Variants of a minibinder against guanine deaminase

A phenylalanine on a loop of guanine deaminase sat in the middle of this site, with the end of a 94-residue, three-helix minibinder gathered around it. All structures and binding effects described here were computed, not measured, and may be mistaken.

Target sequence: MDKTNFMRRAIEISRREMLEHGAAPFGAVVVKDGKIVGEGCNHVVNRHDPTSHGEIEAIRDAGRNLGTWDLSGCDLYTTCEPCEMCVAAMFWAGIDTLYYANTLADAEALGFDLQPLRDMVRADLHERALPTERLLAAEAREVLDLWTTQPNFDTFQG

Starting binder sequence: SSDEEEEKQRAKSKELLRRIKNLIKGIKKTIKGVKKLVKEDPGNKGGKKFLKTLQDFLEPLKEAVEDVKEMIKDGDFSNYLKQLRKSRQYSALM

Computed backbone of the complex, before any changes:
């Protein structure tokens, strides 16, 4: 299938969910071997989940459909340039290529503003607009130490 | 110094005020367009839901404008993070 057809499907999802269900019009698809293996749209409001962006939902859907957390070999098509949360999700998923349509400037014309998110992500730990404290480090470390003695530990290291 | 810290907090609050005013302008523009769509097709359930979502974001932002103005006037910046969070909720949809 053609890259244009995959993006057209993401756009169709964004339109359908807005017009039929009042969702914010941000759709995405995940593609492997010329097939759509995951789809998503924004469910932040209706699921009360601030992480439920179209990209996140498409990644989750692809993982369920493929039976794996490793999405290497997959491409992601999204209707709008993604925020830093979704970029990080693509990094951990192993997405090979990102395709996008609308830009951040297009979204900014509609009132969206990602600069506070960028400032927070890029700031040093204690310089963020998010008060942060370290607690119970020794007790938490004991669990990591225990993990290294478990029979399945070598499996996680690969 | 404490004067330098106050001026830093005041500058951050003035920038936040500018950003909130821009958010309001963008949302109002979108609301006008969606209202026209809903008026032309009253059976459009999704359009009505999207309009309500936009309106629900708009009212807290109007309150935040007044609260941030008061913070700047009074020099009491203790609620800065609260107002910052209000200003970011709409953009979380992106």
């Amino acid at each position: 299938m053609d890259k244009t057809n995959f993006m057209r499907r993401a756009i169709e999802i964004s339109r359908r969910e807005m017009l039929e269900h009042g969702a914010a019009p941000f759709g995405a698809v995940v593609v492997k071997d010329g097939k759509i293996v995951g789809e998503g749209c924004n469910h932040v409001v209706n699921r009360h989940d601030p992480t439920s962006h179209g990209e996140i939902e498409a990644i989750r859907d692809a993982g369920r459909n493929l039976g794996t957390w490793d999405l290497s070999g997959c491409d992601l098509y999204t209707t709008c340039e993604p925020c830093e949360m979704c970029v990080a999700a693509m990094f951990w998923a192993g997405i090979d290529t990102l395709y996008y349509a609308n830009t951040l400037a297009d979204a900014e014309a509609l009132g969206f503003d990602l600069q506070p998110l960028r400032d927070m992500v890029r700031a040093d730990l204690h310089e963020r607009a998010l008060p942060t404290e370290r607690l119970l480090a020794a007790e938490a470390r004991e669990v990591l130490d225990l993990w290294t003695t478990q029979p399945n530990f070598d499996t996680f290291q690969g | 110094s404490s004067d330098e810290e106050e001026e830093k907090q005041r500058a951050k609050s003035k920038e936040l005020l500018r950003r909130i005013k821009n958010l309001i302008k963008g949302i109002k523009k979108t609301i006008k367009g969606v209202k026209k769509l809903v008026k032309e097709d009253p059976g459009n359930k999704g359009g009505k839901k999207f309009l309500k979502t936009l309106q629900d974001f708009l009212e807290p932002l109007k309150e935040a404008v007044e609260d941030v103005k008061e913070m700047i006037k009074d020099g009491d910046f203790s609620n800065y993070l609260k107002q910052l969070r209000k200003s970011r909720q709409y953009s979380a949809l992106m």

That residue, the target's Phe112, met the binder's Tyr90, Ser91 and Met94. The binder's first helix ran past the same loop, while its second lay along the target's Met18 to Pro25. Each candidate was made from the best design so far and ranked against it.

The first candidate carried R19F, in the first helix, where the binder's Arg19 formed a salt bridge with the target's Asp113 and leaned on Gln115. The edit was computed to be unfavorable and was dropped. The phenylalanine could not be placed with confidence, so its contacts are unknown, but losing the positive charge opposite the aspartate was a likely cost.

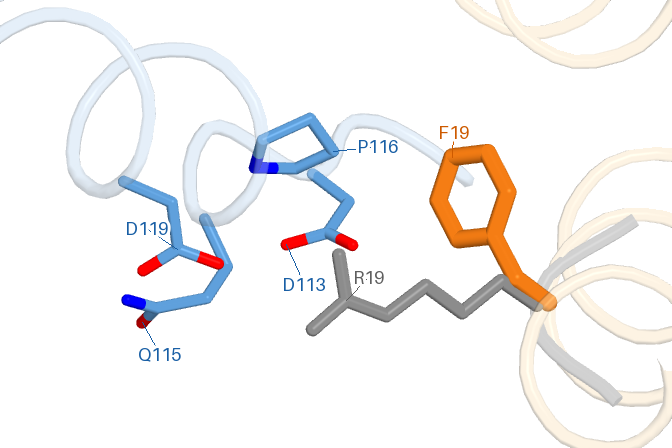
R19F, with the old side chain in gray, the new one in orange, and the target's Asp113, Gln115, Pro116 and Asp119 in blue. Dashes in these pictures mark polar contacts in a single prediction; the discussion ignores those that don't recur across predictions.

G47L replaced a second-helix glycine that only grazed the target's Met18 and Leu19. This candidate was expected to be a stronger binder and became the best design so far. The new leucine rested against the target's Leu19, probably covering hydrophobic surface that glycine left open. Leucine also suits a helix better than glycine does.

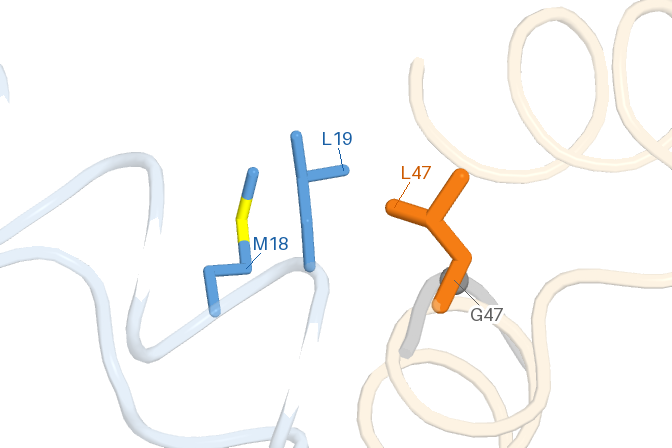
G47L beside the target's Met18 and Leu19.

Next came T30S and L47I together. The binder's Thr30, in the first helix, brushed the target's Leu110, and its Leu47 lay against the target's Leu19. Predicted binding was essentially unchanged, and neither edit was kept. Both replacements preserved those contacts, suggesting that isoleucine could do much the same job as leucine.

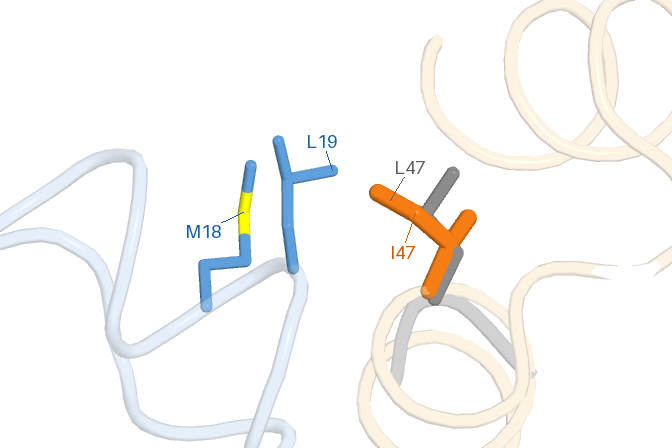
L47I with the target's Met18 and Leu19.

In the third helix, Y90R replaced a tyrosine that hydrogen-bonded to the backbone of the target's Leu110 and lay over Gly111 and Phe112. The result was expected to be a weaker binder, so tyrosine stayed. Arginine kept that packing and bonded to the backbones of both Leu110 and Gly111. Elsewhere the first helix gained contacts, while the binder's Phe50, Thr53 and Met94 lost some. The local contacts did not explain the decline, though the ring may have seated the whole binder better.

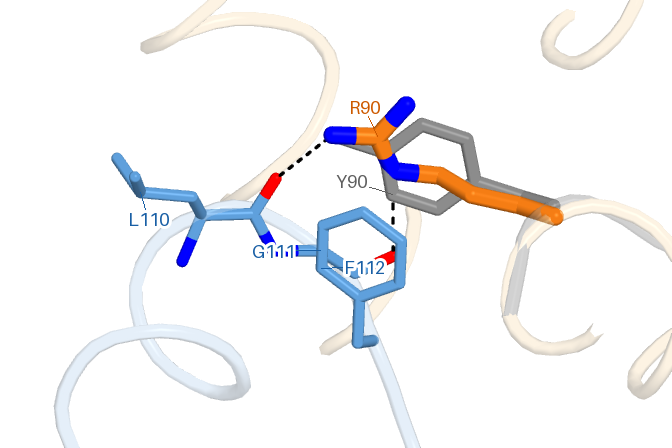
Y90R with the target's Leu110, Gly111 and Phe112.

L81Y and R88M were made together in the same helix. The binder's Leu81 touched the target's Ala129, and its Arg88 just reached the target's Met120. The pair was computed to be favorable, and both were carried forward. Tyr81 spread across the target's Ala129, Leu130 and Pro131, and Met88 settled against the target's Pro116. The binder's Leu23 also reached the target's Asp113, and its Thr30 bonded to the target's backbone at Leu110. Broader nonpolar contact probably helped, but neither edit can be credited alone.

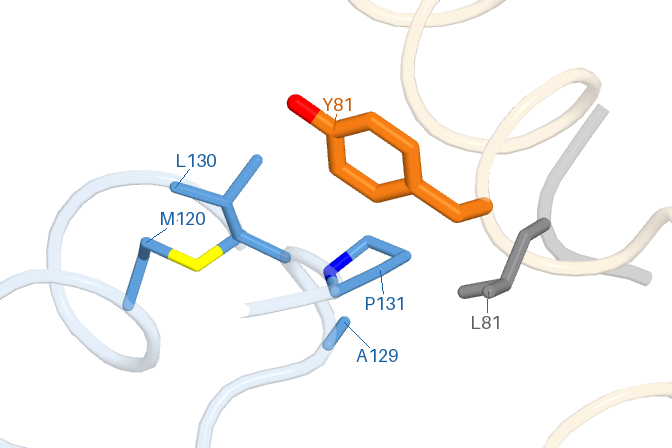
L81Y with the target's Met120, Ala129, Leu130 and Pro131.

N22K changed a first-helix asparagine that had no lasting contact with the target. Its computed effect was neutral, and it was set aside. Lysine found no steady partner either, which presumably explains why the added charge mattered so little.

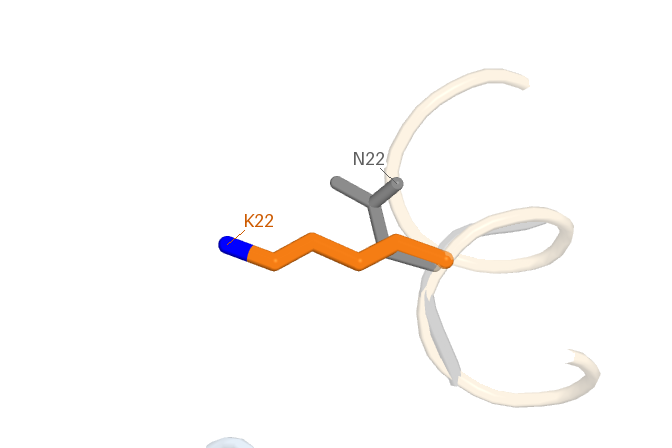
N22K, with no target residue near enough to be drawn.

One turn along, G26Y replaced a glycine that skimmed the target's Ala109, Leu110 and Gly111. This edit was computed to be unfavorable, and glycine remained. Tyrosine pressed against those same residues, but the binder's Arg19, Leu23 and Thr30 lost contacts with the target's Gln115, Asp113 and Leu110, respectively. The bulky ring may have propped the helix away from the target.

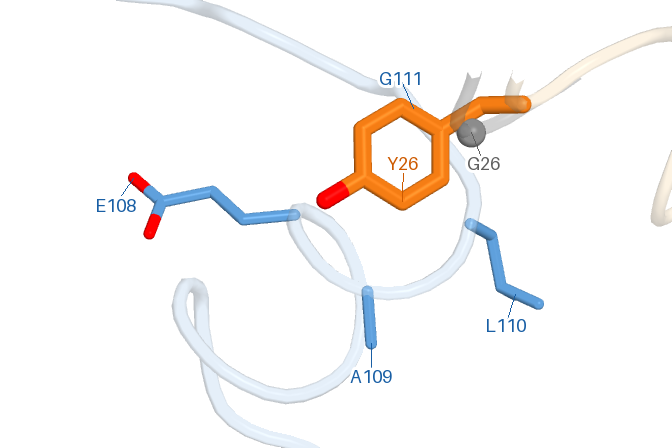
G26Y with the target's Glu108, Ala109, Leu110 and Gly111.

At the neighboring position, I27L changed an isoleucine in faint contact with the target's Leu110 and Gly111. A stronger binder was expected, and this candidate took over as the best design so far. Leucine touched those residues just as lightly, although the binder's Tyr81 now reached the target's Met120. The contacts at position 27 offered no explanation; a better fit among the binder's own helices is one possibility.

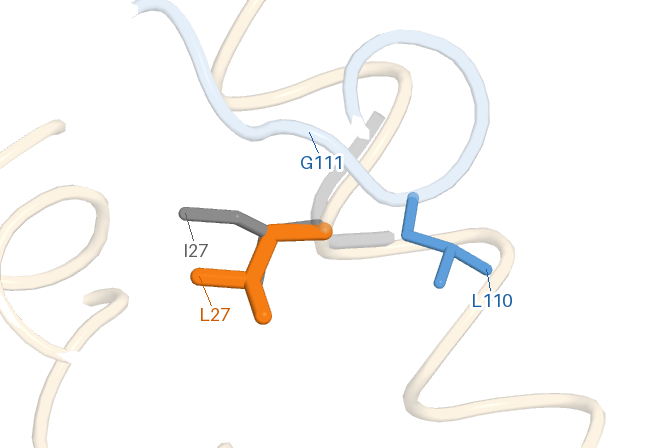
I27L near the target's Leu110 and Gly111.

G46Y altered a second-helix glycine that, in this design, lightly touched the target from Met18 to Gly22. The candidate was expected to be a weaker binder and was discarded. Tyrosine reached the target's Glu20 and His21, but the binder's Lys49 left the target's Gly22, and its Phe50 left the target's Ala23 and Pro25. Glycine probably allowed a close approach that the ring obstructed.

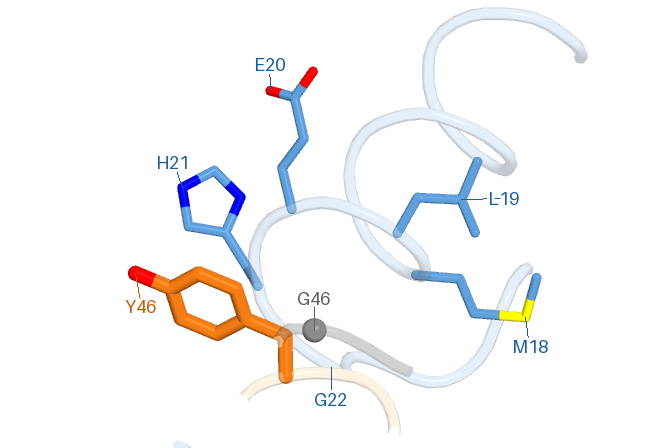
G46Y along the target's Met18 to Gly22.

Another candidate combined L47K with L93F. The binder's Leu47 rested on the target's Leu19, while its Leu93, ending the third helix, contacted the target's Ala24 and Val44 and bonded through its backbone to Asn42. Together the edits were computed to be strongly unfavorable, and both leucines stayed. Lysine still touched Leu19, and phenylalanine retained Ala24 and Asn42 but traded Val44 for the target's Val45. The binder's Met94 lost the target's Leu104, though new backbone hydrogen bonds appeared. A charge on hydrophobic surface, an oversized ring, or both could have been responsible.

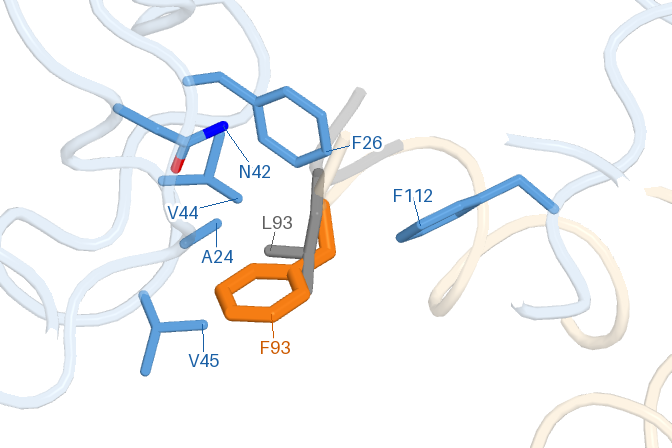
L93F among the target's Ala24, Phe26, Asn42, Val44, Val45 and Phe112.

S91H replaced a third-helix serine that hydrogen-bonded to the backbone of the target's Asp113. The expectation was a much weaker binder, so serine was retained. Histidine kept the bond and lay against the target's Phe112, Asp113 and Leu114. Despite further gains elsewhere, the binder's Leu23 lost its hold on Phe112 and Asp113, and its Thr30 lost the bond to the target's Leu110. The larger side chain may have crowded the first helix off this loop.

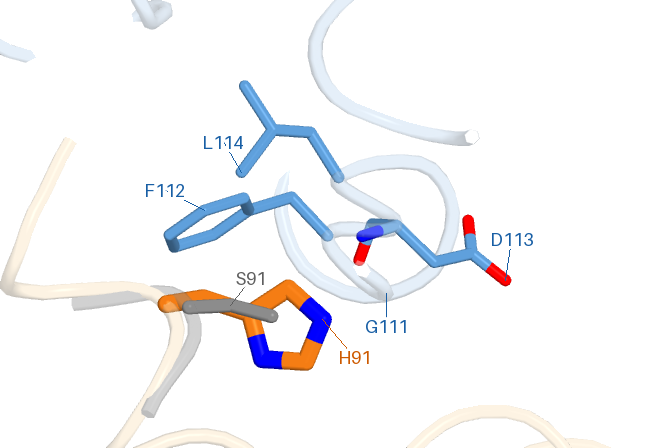
S91H with the target's Gly111, Phe112, Asp113 and Leu114.

In the loop before the second helix, N44R changed an asparagine that scarcely reached the target's Leu19. The candidate was expected to bind about as well as before and was not adopted. Arginine lay against Leu19, the binder's Gly46 formed a backbone hydrogen bond with that residue, and its Phe50 picked up the target's Ala24, all without evident benefit.

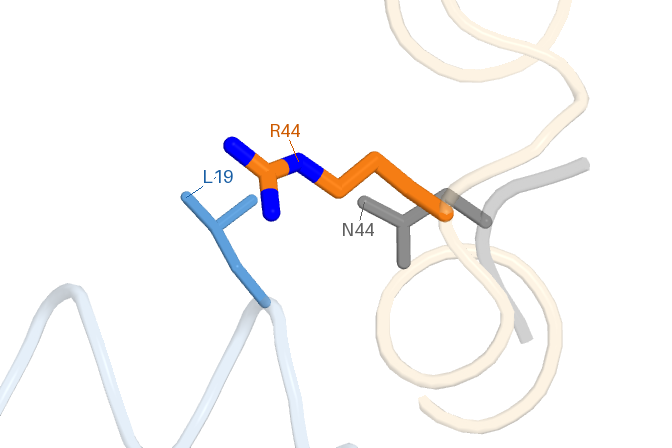
N44R next to the target's Leu19.

N44M put methionine in place of the same asparagine at the edge of the target's Leu19. This too was computed to make little difference, and asparagine stayed. The added contacts matched those seen with arginine. Charged or nonpolar, a long side chain on this loop may have given up as much in freedom as it gained in contact.

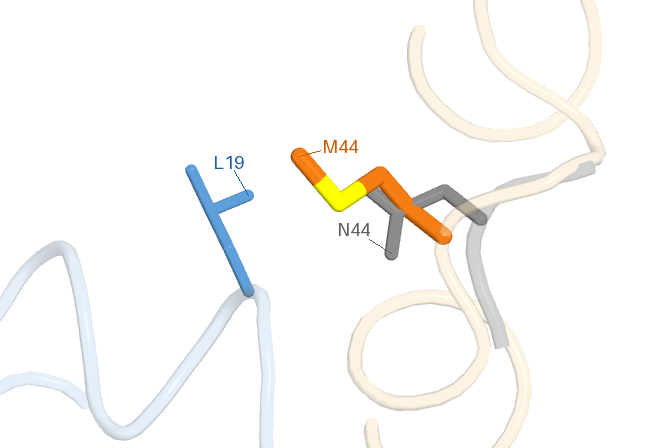
N44M next to the target's Leu19.

K49T shortened a second-helix lysine that leaned on the target's Gly22. Predicted binding hardly moved, and lysine was kept. Threonine made the same contact, so neither length nor positive charge seemed important there.

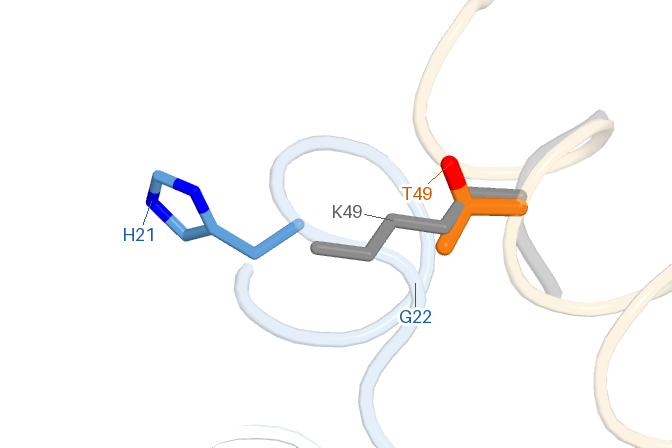
K49T with the target's His21 and Gly22.

Y90R was then made in the design that now included Leu27, Tyr81 and Met88. Here the tyrosine covered the target's Leu110, Gly111 and Phe112 and still bonded to the Leu110 backbone. The edit was computed to be highly unfavorable and was again left out. Arginine bonded to the Leu110 and Gly111 backbones but kept close packing only with Phe112, and the binder's Phe50 and Phe57 lost contacts. In both settings, extra hydrogen bonding apparently could not substitute for the aromatic ring.

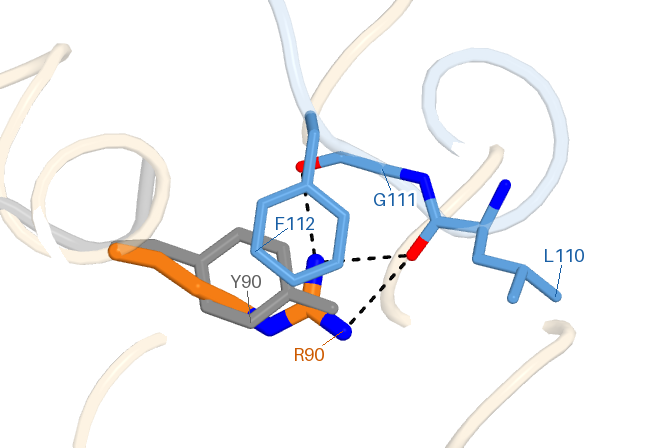
Y90R against the target's Leu110, Gly111 and Phe112.

Back in the first helix, L23Q replaced a leucine lying against the target's Phe112 and Asp113. The candidate was expected to be a stronger binder and became the best design so far. Glutamine contacted the target's Gly111 and Asp113. An amide plausibly suits loop backbone and an acidic neighbor better than a hydrocarbon does, although no specific hydrogen bond was seen.

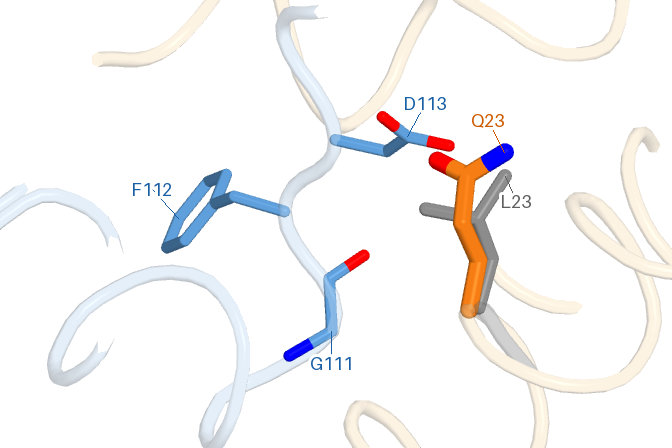
L23Q with the target's Gly111, Phe112 and Asp113.

L27K changed the first-helix leucine that brushed the target's Leu110 and Gly111. It was computed to be very unfavorable, and leucine stayed. Lysine was equally marginal to the interface, but the binder's Gln23 lost the target's Gly111, its Tyr90 lost the bond to the target's Leu110, and its Met88 shifted from the target's Pro116 to Leu117. Since isoleucine, leucine and lysine fared so differently with the same faint contacts, this position probably helps set the binder's own helix packing, where both shape and charge would matter.

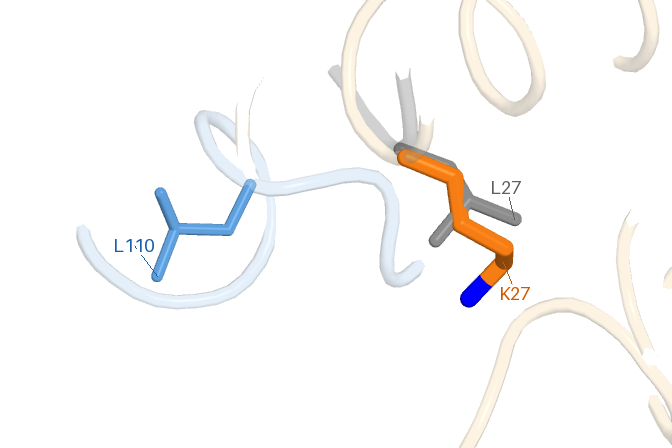
L27K near the target's Leu110.

The best design overall carried L23Q, I27L, G47L, L81Y and R88M. It was expected to be a much stronger binder than the starting design, and its interface was predicted with confidence.

Final binder sequence: SSDEEEEKQRAKSKELLRRIKNQIKGLKKTIKGVKKLVKEDPGNKGLKKFLKTLQDFLEPLKEAVEDVKEMIKDGDFSNYYKQLRKSMQYSALM

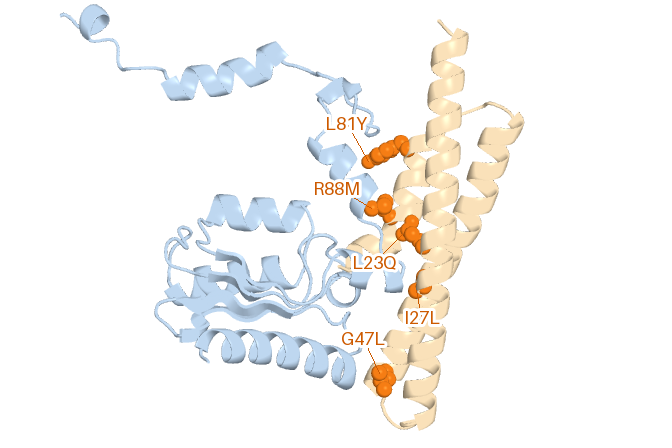
The final complex, with the target in pale blue, the binder in pale orange, and side chains that differ from the start as orange spheres.

The predictions favored a binder that held the target's Leu110 to Gln115 stretch between its first and third helices. That called for a positive charge at binder position 19 and a polar glutamine at 23, both facing the target's Asp113, with an aromatic tyrosine at 90 and a small hydrogen-bonding serine at 91. Leucine was the best of the residues tried in the supporting position 27. At the binder's tip, Leu93 lay against the target's Ala24 and Val44, and Met94, never varied, sat among the target's Phe26, Ala107, Phe112 and Leu114.

Elsewhere the predictions favored nonpolar cover: an aliphatic side chain at binder position 47 for the target's Leu19, and Tyr81 with Met88, tested only as a pair, for the surfaces around the target's Pro131 and Pro116. The binder's Phe50, also unvaried, spanned the target's Met18 and Gly22 to Pro25. The things to avoid were bulky rings in place of the binder's Gly26, Gly46 or Ser91, phenylalanine at 19, arginine at 90, lysine at 27, and L47K combined with L93F. Added contacts were a poor guide to predicted binding, particularly when neighboring residues lost theirs.